# Nanobody variants against a bacterial death-on-curing family toxin

This site on a bacterial type II toxin-antitoxin system toxin, of the death-on-curing family, poses a problem of mixed chemistry. Its helices set nonpolar side chains among glutamates, an aspartate and an arginine, with strands and a proline-rich tail alongside. A binder has to cover the nonpolar surface while leaving the charged groups either a partner or access to water.

Target sequence: MTEQKEPAWIKKKLAVAIHHELLERHGGARGLRDEKLLESALARPQNLYAYAKPDLCDMAGAYAAGIIRNHPFADGNKRTGFVVAAVFLDSNGVELTATEEEVVAMTQAFAAGDVEESGYTQWLKDKTRPLAPADTPLPKPHQGSAKKKASPRPRRKR

Starting nanobody: AVQLQASGGGFVQPGGSLRLSCAASGFSVGDYSMGWFRQAPGKEREFVSYIRSSDGSTYYADSVKGRFTISRDNSKNTVYLQMNSLRAEDTATYYCAKVSSFLPPPLIGLIRYWGQGTQVTVSS

This is the structural model for those sequences.
């Protein structure tokens, strides 16, 4: 039913914003080591979409695997790779139900080569459910048309 | 359906205190990270605080650190924000939000489950 709709993709700017926020929270060296490696990782889900009939978890798995394996950031590639996949799923109406402990264990196992990408993706499929609809509307959005997706990074002072 | 009800706002003098409450239904507050955000007139909504689902650890924006305390009561399915030493710049509408355990809370545009806002006004 939904395979006819193109999903909302994770763009490079958002992936970098996610990386920066995670490292602010968890420590480590911020920064993009290789922009081409990030671009390659982010293209993988779109390539799946173009050549196969992936579901959202297949594409989320490709996001995580691309970032974890390509290592485009100075630090935090495992965490960033996972969170990019989680944000992709959330942006497309799916939430993860895994615990933080499960996430750490499975993502480390994938990065170590103990779990293949297909196994990581199957774990995502087992740990997802549709997002529940929100009952409480946001207070008046500023002027714009109804924005349904995250767009600008919040401005934060550190 | 997920529902969040923020309350406890009001008018207070500088240096005063308020306690905000966020009653949740449709999910257990202990299973998700929960956050407080605020929006002053003409400004973008900004992160204030969150409490992590897994271990209850807390995080605060620099502007409120040491003055605000987030907490939760799983038996009442409620999250609180204790606001002490209030300043004029704390004047805003305060919102609580259900945050996926894995989404970074400062990326506000990714948050889908918001409570109704409650007004906090700090003025002499």
């Amino acid at each position: 039913m939904t395979e006819q709709k193109e999903p909302a993709w994770i763009k490079k700017k958002l992936a970098v914003a996610i990386h920066h926020e995670l490292l602010e929270r968890h420590g480590g060296a911020r920064g993009l080591r290789d922009e081409k490696l990030l671009e390659s990782a982010l293209a993988r889900p779109q390539n799946l979409y173009a050549y196969a009939k992936p579901d959202l978890c297949d594409m989320a798995g490709a996001y995580a695997a691309g970032i974890i394996r390509n290592h485009p950031f100075a630090d935090g590639n495992k965490r960033t790779g996972f969170v990019v996949a989680a944000v992709f799923l959330d942006s497309n109406g799916v939430e993860l139900t895994a615990t933080e402990e499960e996430v750490v264990a499975m993502t480390q196992a994938f990065a170590a080569g103990d779990v293949e990408e297909s196994g990581y993706t199957q774990w995502l499929k087992d740990k997802t459910r549709p997002l529940a609809p929100a009952d409480t509307p946001l207070p008046k959005p500023h002027q714009g048309s109804a924005k349904k997706k995250a767009s600008p990074r919040p401005r934060r002072k550190r | 359906a997920v529902q969040l009800q923020a309350s406890g706002g009001g008018f207070v003098q500088p240096g005063g205190s308020l306690r905000l409450s966020c009653a949740a239904s449709g999910f257990s507050v202990g299973d998700y990270s929960m956050g407080w955000f605020r929006q002053a007139p003409g400004k973008e909504r900004e992160f204030v605080s969150y409490i992590r689902s897994s271990d209850g650890s807390t995080y605060y924006a620099d502007s409120v650190k040491g003055r605000f305390t987030i907490s939760r009561d799983n038996s009442k399915n409620t999250v609180y924000l204790q606001m002490n030493s209030l300043r004029a710049e704390d004047t805003a509408t305060y919102y609580c939000a259900k945050v996926s355990s894995f989404l970074p809370p400062p990326l506000i545009g990714l948050i889908r489950y918001w409570g109704q806002g409650t007004q906090v006004t700090v003025s002499s």

All structures here are computed models, and the outcomes drawn from them are predictions, not measurements. Residues are numbered sequentially along each chain, without an antibody numbering scheme.

In the starting model, the binder's CDR3 lays F102, L103, L107 and L110 against the target's helices, while CDR2 meets target R25 and E100 and the framework touches the tail. Each design is compared with its parent, the best design up to that point. All mutations are in the binder.

Design 1. P104→Q, in CDR3, is predicted to impair binding. The parent's proline rests against target E21, and the glutamine variant cannot be placed on the target with confidence. Proline restricts the backbone, so its loss may loosen the loop.

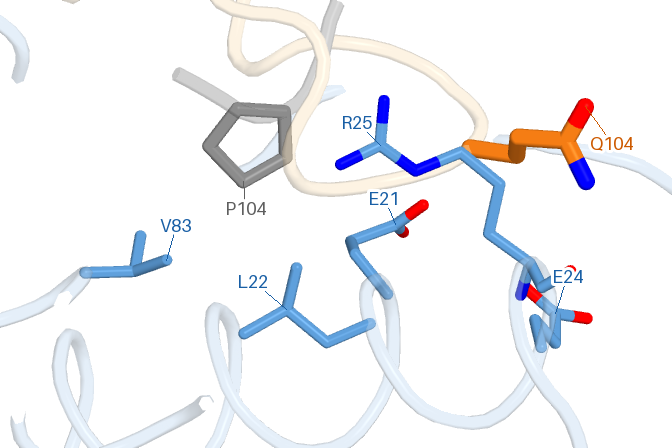
P104→Q laid onto the parent's pose near target E21, R25 and V83, with the old side chain gray, the new one orange and target residues blue. These views use one predicted model apiece and draw its polar contacts as dashes; the text goes by what most predictions agree on, which may be fewer bonds.

Design 2. With R112→F in CDR3, the nanobody is expected to be a weaker binder. Arginine forms a salt bridge with target D90 and hydrogen-bonds to the backbone of D90 and S91. No reliable pose emerges for the variant, but a phenyl ring offers neither the charge nor the donors that those interactions need.

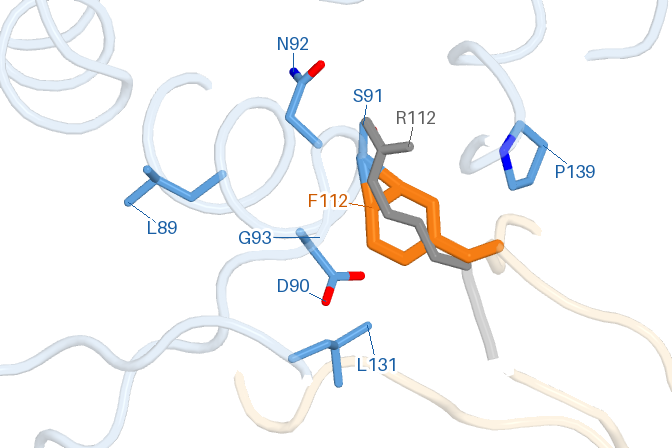
R112→F with target D90, S91 and L131.

Design 3. F102→M, also in CDR3, is predicted to impair binding. Phenylalanine sits against a nonpolar patch formed by target F82, L96 and V103. The variant's placement is uncertain. Methionine is nonpolar too, but its flexible chain may cover this patch less well than a flat ring.

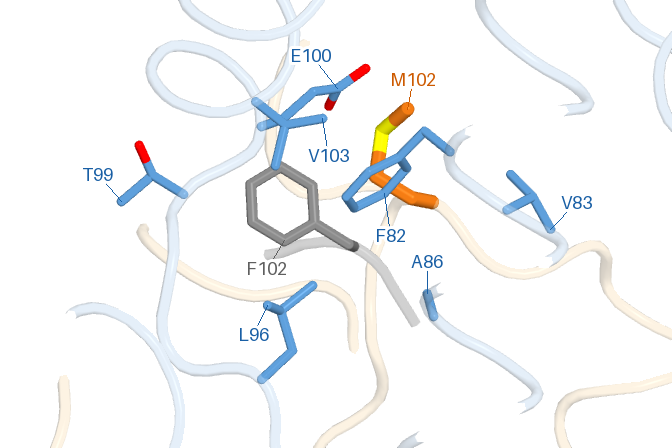
F102→M among target F82, L96 and V103.

Design 4. The CDR3 mutation P106→L is predicted to improve binding. Leucine keeps the proline's contact with target E21 and adds a hydrogen bond to it from the binder's backbone. The pose shifts, and binder L107 stops packing against E21. Replacing proline frees a backbone NH and relaxes the loop, either of which could help it settle beside the glutamate. This design becomes the parent.

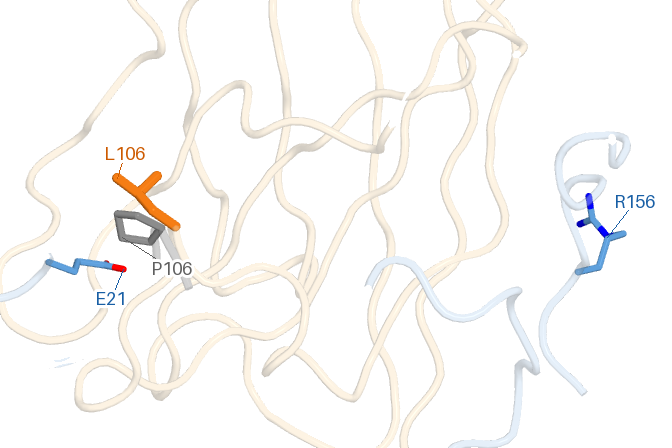
P106→L with target E21 and R156.

Design 5. L107→K, at the next position, is expected to give a much weaker binder. The parent's leucine lies on target A17 and I18, and its backbone hydrogen-bonds to E21. The lysine variant has no dependable pose. Putting a charge on that nonpolar helix face probably costs more than the nearby glutamate could repay.

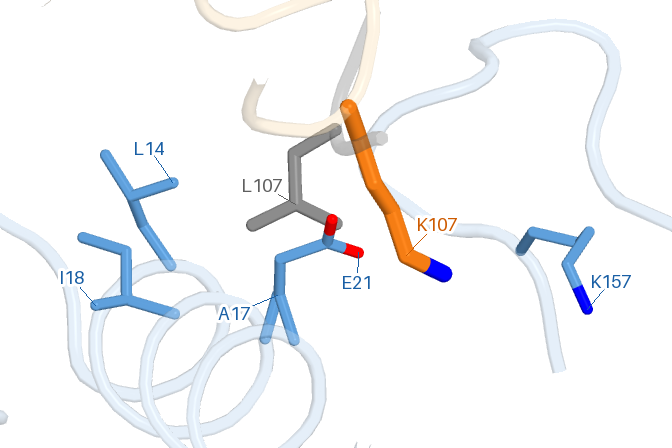
L107→K beside target L14, A17, I18 and E21.

Design 6. L106→F is predicted to impair binding. Leucine meets target E21 through both packing and a backbone hydrogen bond, whereas the new complex is too uncertain to read. Phenylalanine also has a backbone NH, so the likelier difficulty is fitting its large, rigid ring.

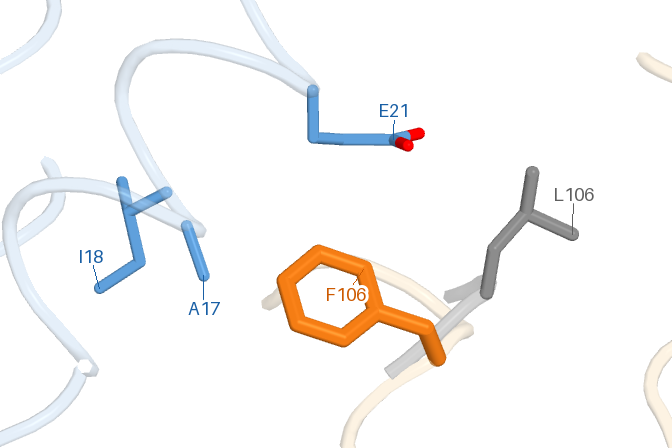
L106→F near target A17, I18 and E21.

Design 7. L106→G leaves predicted binding about the same. Glycine only grazes target E21 and R25, without the hydrogen bond to E21. In a shifted pose, binder P104 gains contact with target V83, while binder V2 loses its backbone hydrogen bonds to target P133 and D135, and binder Y50 loses its bond to R25. The even result suggests that leucine's advantage over proline owes more to backbone freedom than to its side chain. The parent keeps L106.

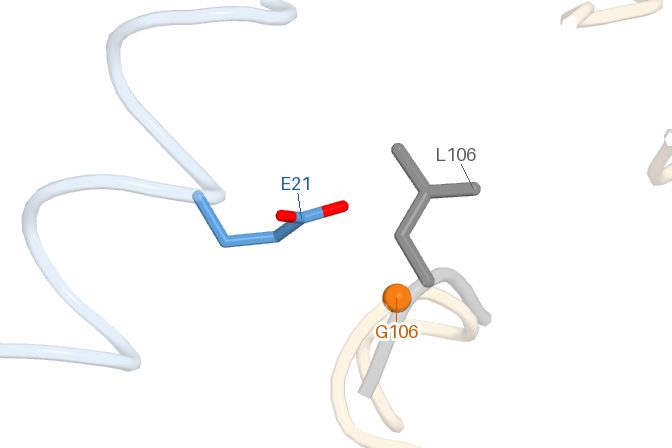
L106→G next to target E21.

Design 8. L103→G, in CDR3, is expected to make a weaker binder. Leucine nestles against target V87 and D90. Glycine has no side chain to fill that space and may also slacken the loop, although the model settles on no clear pose to show either effect.

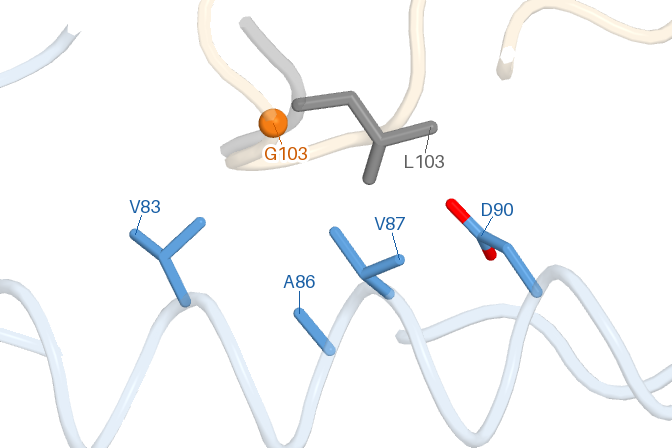
L103→G with target V83, A86, V87 and D90.

Design 9. Together, F102→W and P104→N are predicted to impair binding severely. In the parent, F102 touches target F82, L96, E100 and V103, and P104 touches E21. The double mutant cannot be positioned reliably. Tryptophan may be too large for the patch and asparagine may not hold the loop's shape, but their effects cannot be separated.

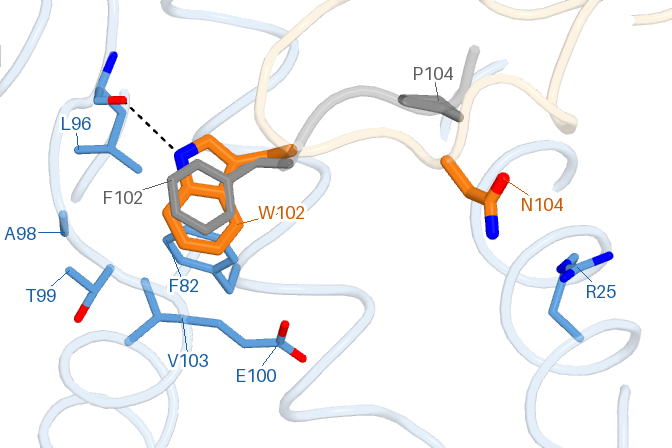
F102→W and P104→N with target R25, F82, L96, E100 and V103.

Design 10. Combining R52→S in CDR2 with P105→R in CDR3 is expected to give a far weaker binder. Binder R52 forms a salt bridge with target E100 despite lying near the like-charged R25, and P105 only brushes target E21 and R25. The new contacts are uncertain. Serine cannot keep the salt bridge, and the added arginine may be repelled by R25, so either mutation could be responsible.

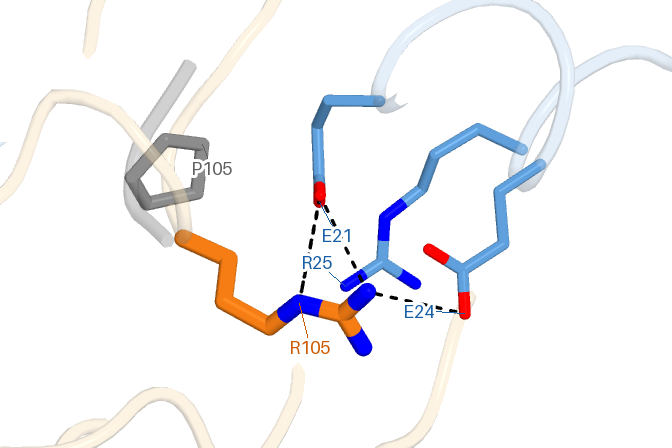
P105→R near target E21, E24 and R25.

Design 11. Y50→Q in CDR2, paired with S101→K in CDR3, is predicted to improve binding. Glutamine hydrogen-bonds to target R25, as tyrosine does. Serine 101 scarcely reaches target E100, while the longer lysine hydrogen-bonds to the backbone of target A98. The pose shifts, bringing binder Y59 and P105 against R25. The lysine's bond is a plausible cause, though this pair alone cannot assign credit. Both mutations pass into the new parent.

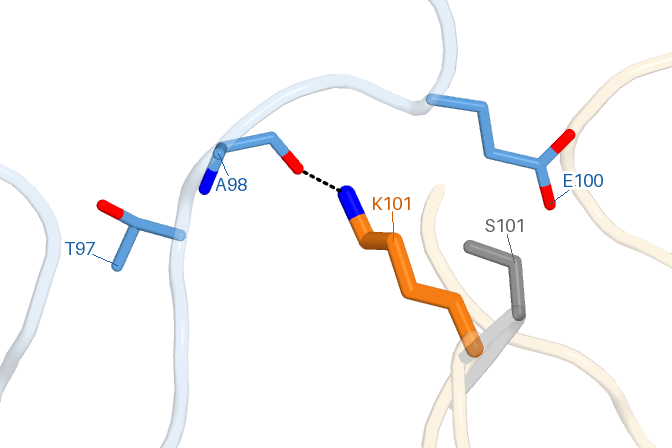
S101→K beside target T97, A98 and E100.

Design 12. The reversal K101→S, with Q50 retained, is predicted to impair binding sharply. It removes the side chain that bonds to the backbone of target A98, and no trustworthy pose remains. This single change shows that the parent depends on its lysine, probably because serine is too short to reach that backbone.

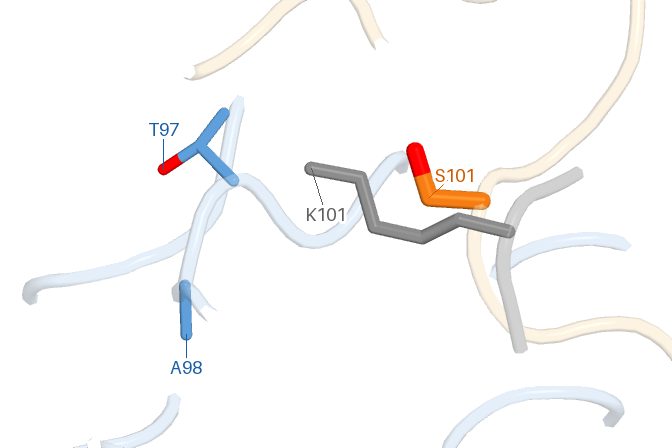
K101→S with target T97 and A98.

Design 13. A design carrying L103→M and P105→D is expected to be a weaker binder. Methionine keeps leucine's contacts with target V87 and D90. Aspartate replaces proline's packing against target R25 with a salt bridge and makes a backbone hydrogen bond to E21, but also brings its negative charge close to that glutamate. Elsewhere, binder S54 loses its hold on target E100 and binder R112 nears the like-charged target K140, while binder L110 and Q116 gain contact with target L14 and T136, respectively. The repulsions and the loss at E100 may outweigh the gains, but neither mutation can be blamed alone.

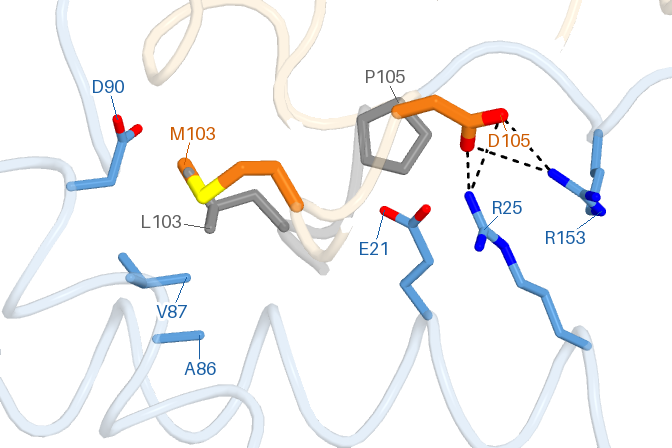
L103→M and P105→D with target E21, R25, V87 and D90.

Design 14. K101→R with P104→I is predicted to impair binding. Arginine hydrogen-bonds to the target backbone at T97 instead of A98. Isoleucine keeps proline's contact with target E21 and extends to I18 and L22, but the pose shifts and binder L106 loses its backbone bond to E21. The added nonpolar contact may come at the expense of loop geometry, or arginine may fit less well than lysine.

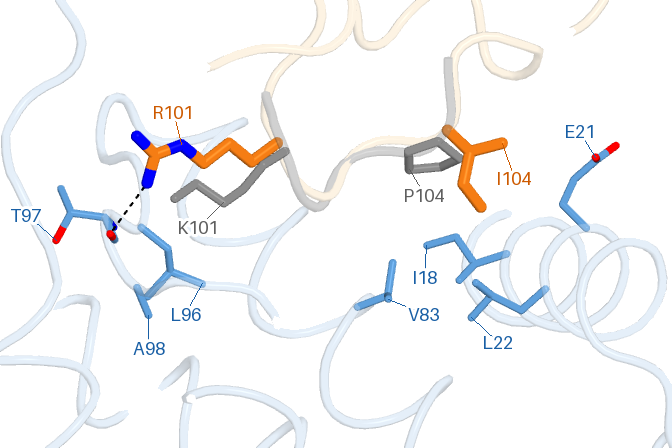
K101→R and P104→I with target I18, E21, L22, T97 and A98.

Design 15. Predicted binding is essentially unchanged by S57→T in CDR2. The pose shifts, but neither serine nor threonine holds a steady contact with the target, which fits a conservative change outside the interface. The parent keeps S57.

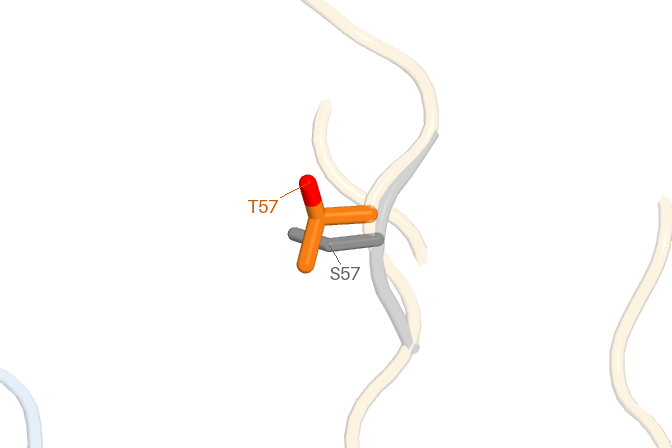
S57→T, with no target residue close enough to be drawn.

Design 16. With Q50→Y, which restores the CDR2 tyrosine, the nanobody is expected to be a much stronger binder. Both residues hydrogen-bond to target R25. As the pose shifts, binder L103 gains contact with target A86 and binder P105 stops packing against R25. These small changes do not explain so large a gain, though the rigid ring may position its hydrogen-bonding group better than glutamine does. The tyrosine is kept.

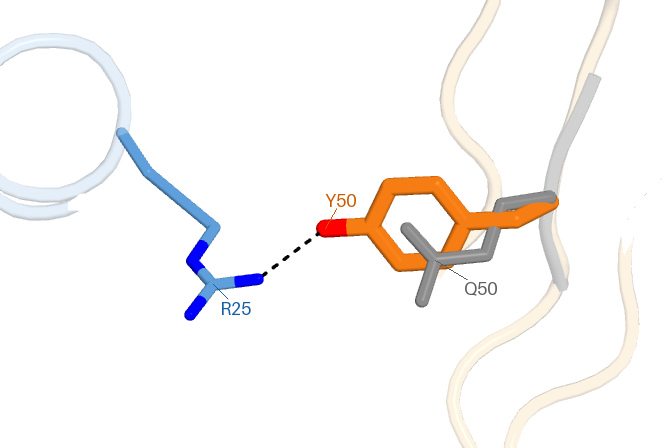
Q50→Y beside target R25.

Design 16 is the best overall and is expected to be a much stronger binder than the start. It differs from the start only by S101→K and P106→L. Since it is design 4 plus the lysine, the predicted gain in design 11 belongs to K101 and comes in spite of Q50.

Final nanobody: AVQLQASGGGFVQPGGSLRLSCAASGFSVGDYSMGWFRQAPGKEREFVSYIRSSDGSTYYADSVKGRFTISRDNSKNTVYLQMNSLRAEDTATYYCAKVSKFLPPLLIGLIRYWGQGTQVTVSS

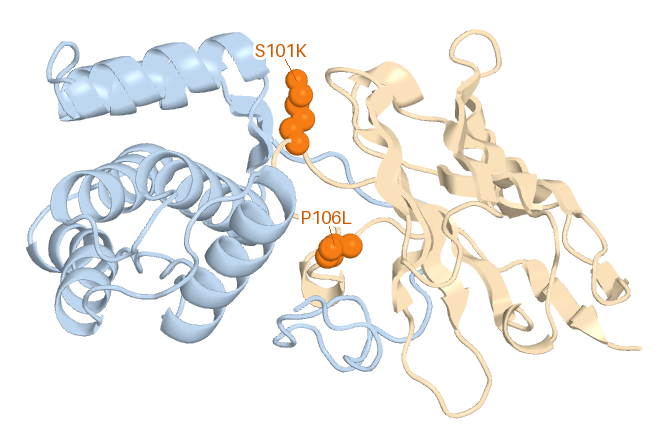
The final complex, with the target pale blue, the binder pale orange and the side chains from S101→K and P106→L as orange spheres.

For this target, the predictions favor a nonpolar CDR3 center with well-placed polar groups around it. The center is a phenyl ring at binder 102 against target F82, L96 and V103, a leucine at 103 against A86 and V87, and another at 107 against A17 and I18. Around it, they favor lysine at binder 101 to reach the backbone of target A98, arginine at 112 to pair with target D90, and tyrosine over glutamine at 50 to meet target R25. Proline is the preferred residue among those tried at 104, whereas 106 does about equally well with leucine or glycine and less well with proline or phenylalanine.

The predictions argue against putting a charge at binder 107, stripping the side chain from 103, shortening 101 or making 112 nonpolar. With less certainty, because the evidence comes from paired mutations, they also favor keeping the salt bridge from binder R52 to target E100 and leaving 105 uncharged, since either charge there has a like-charged neighbor in target E21 or R25.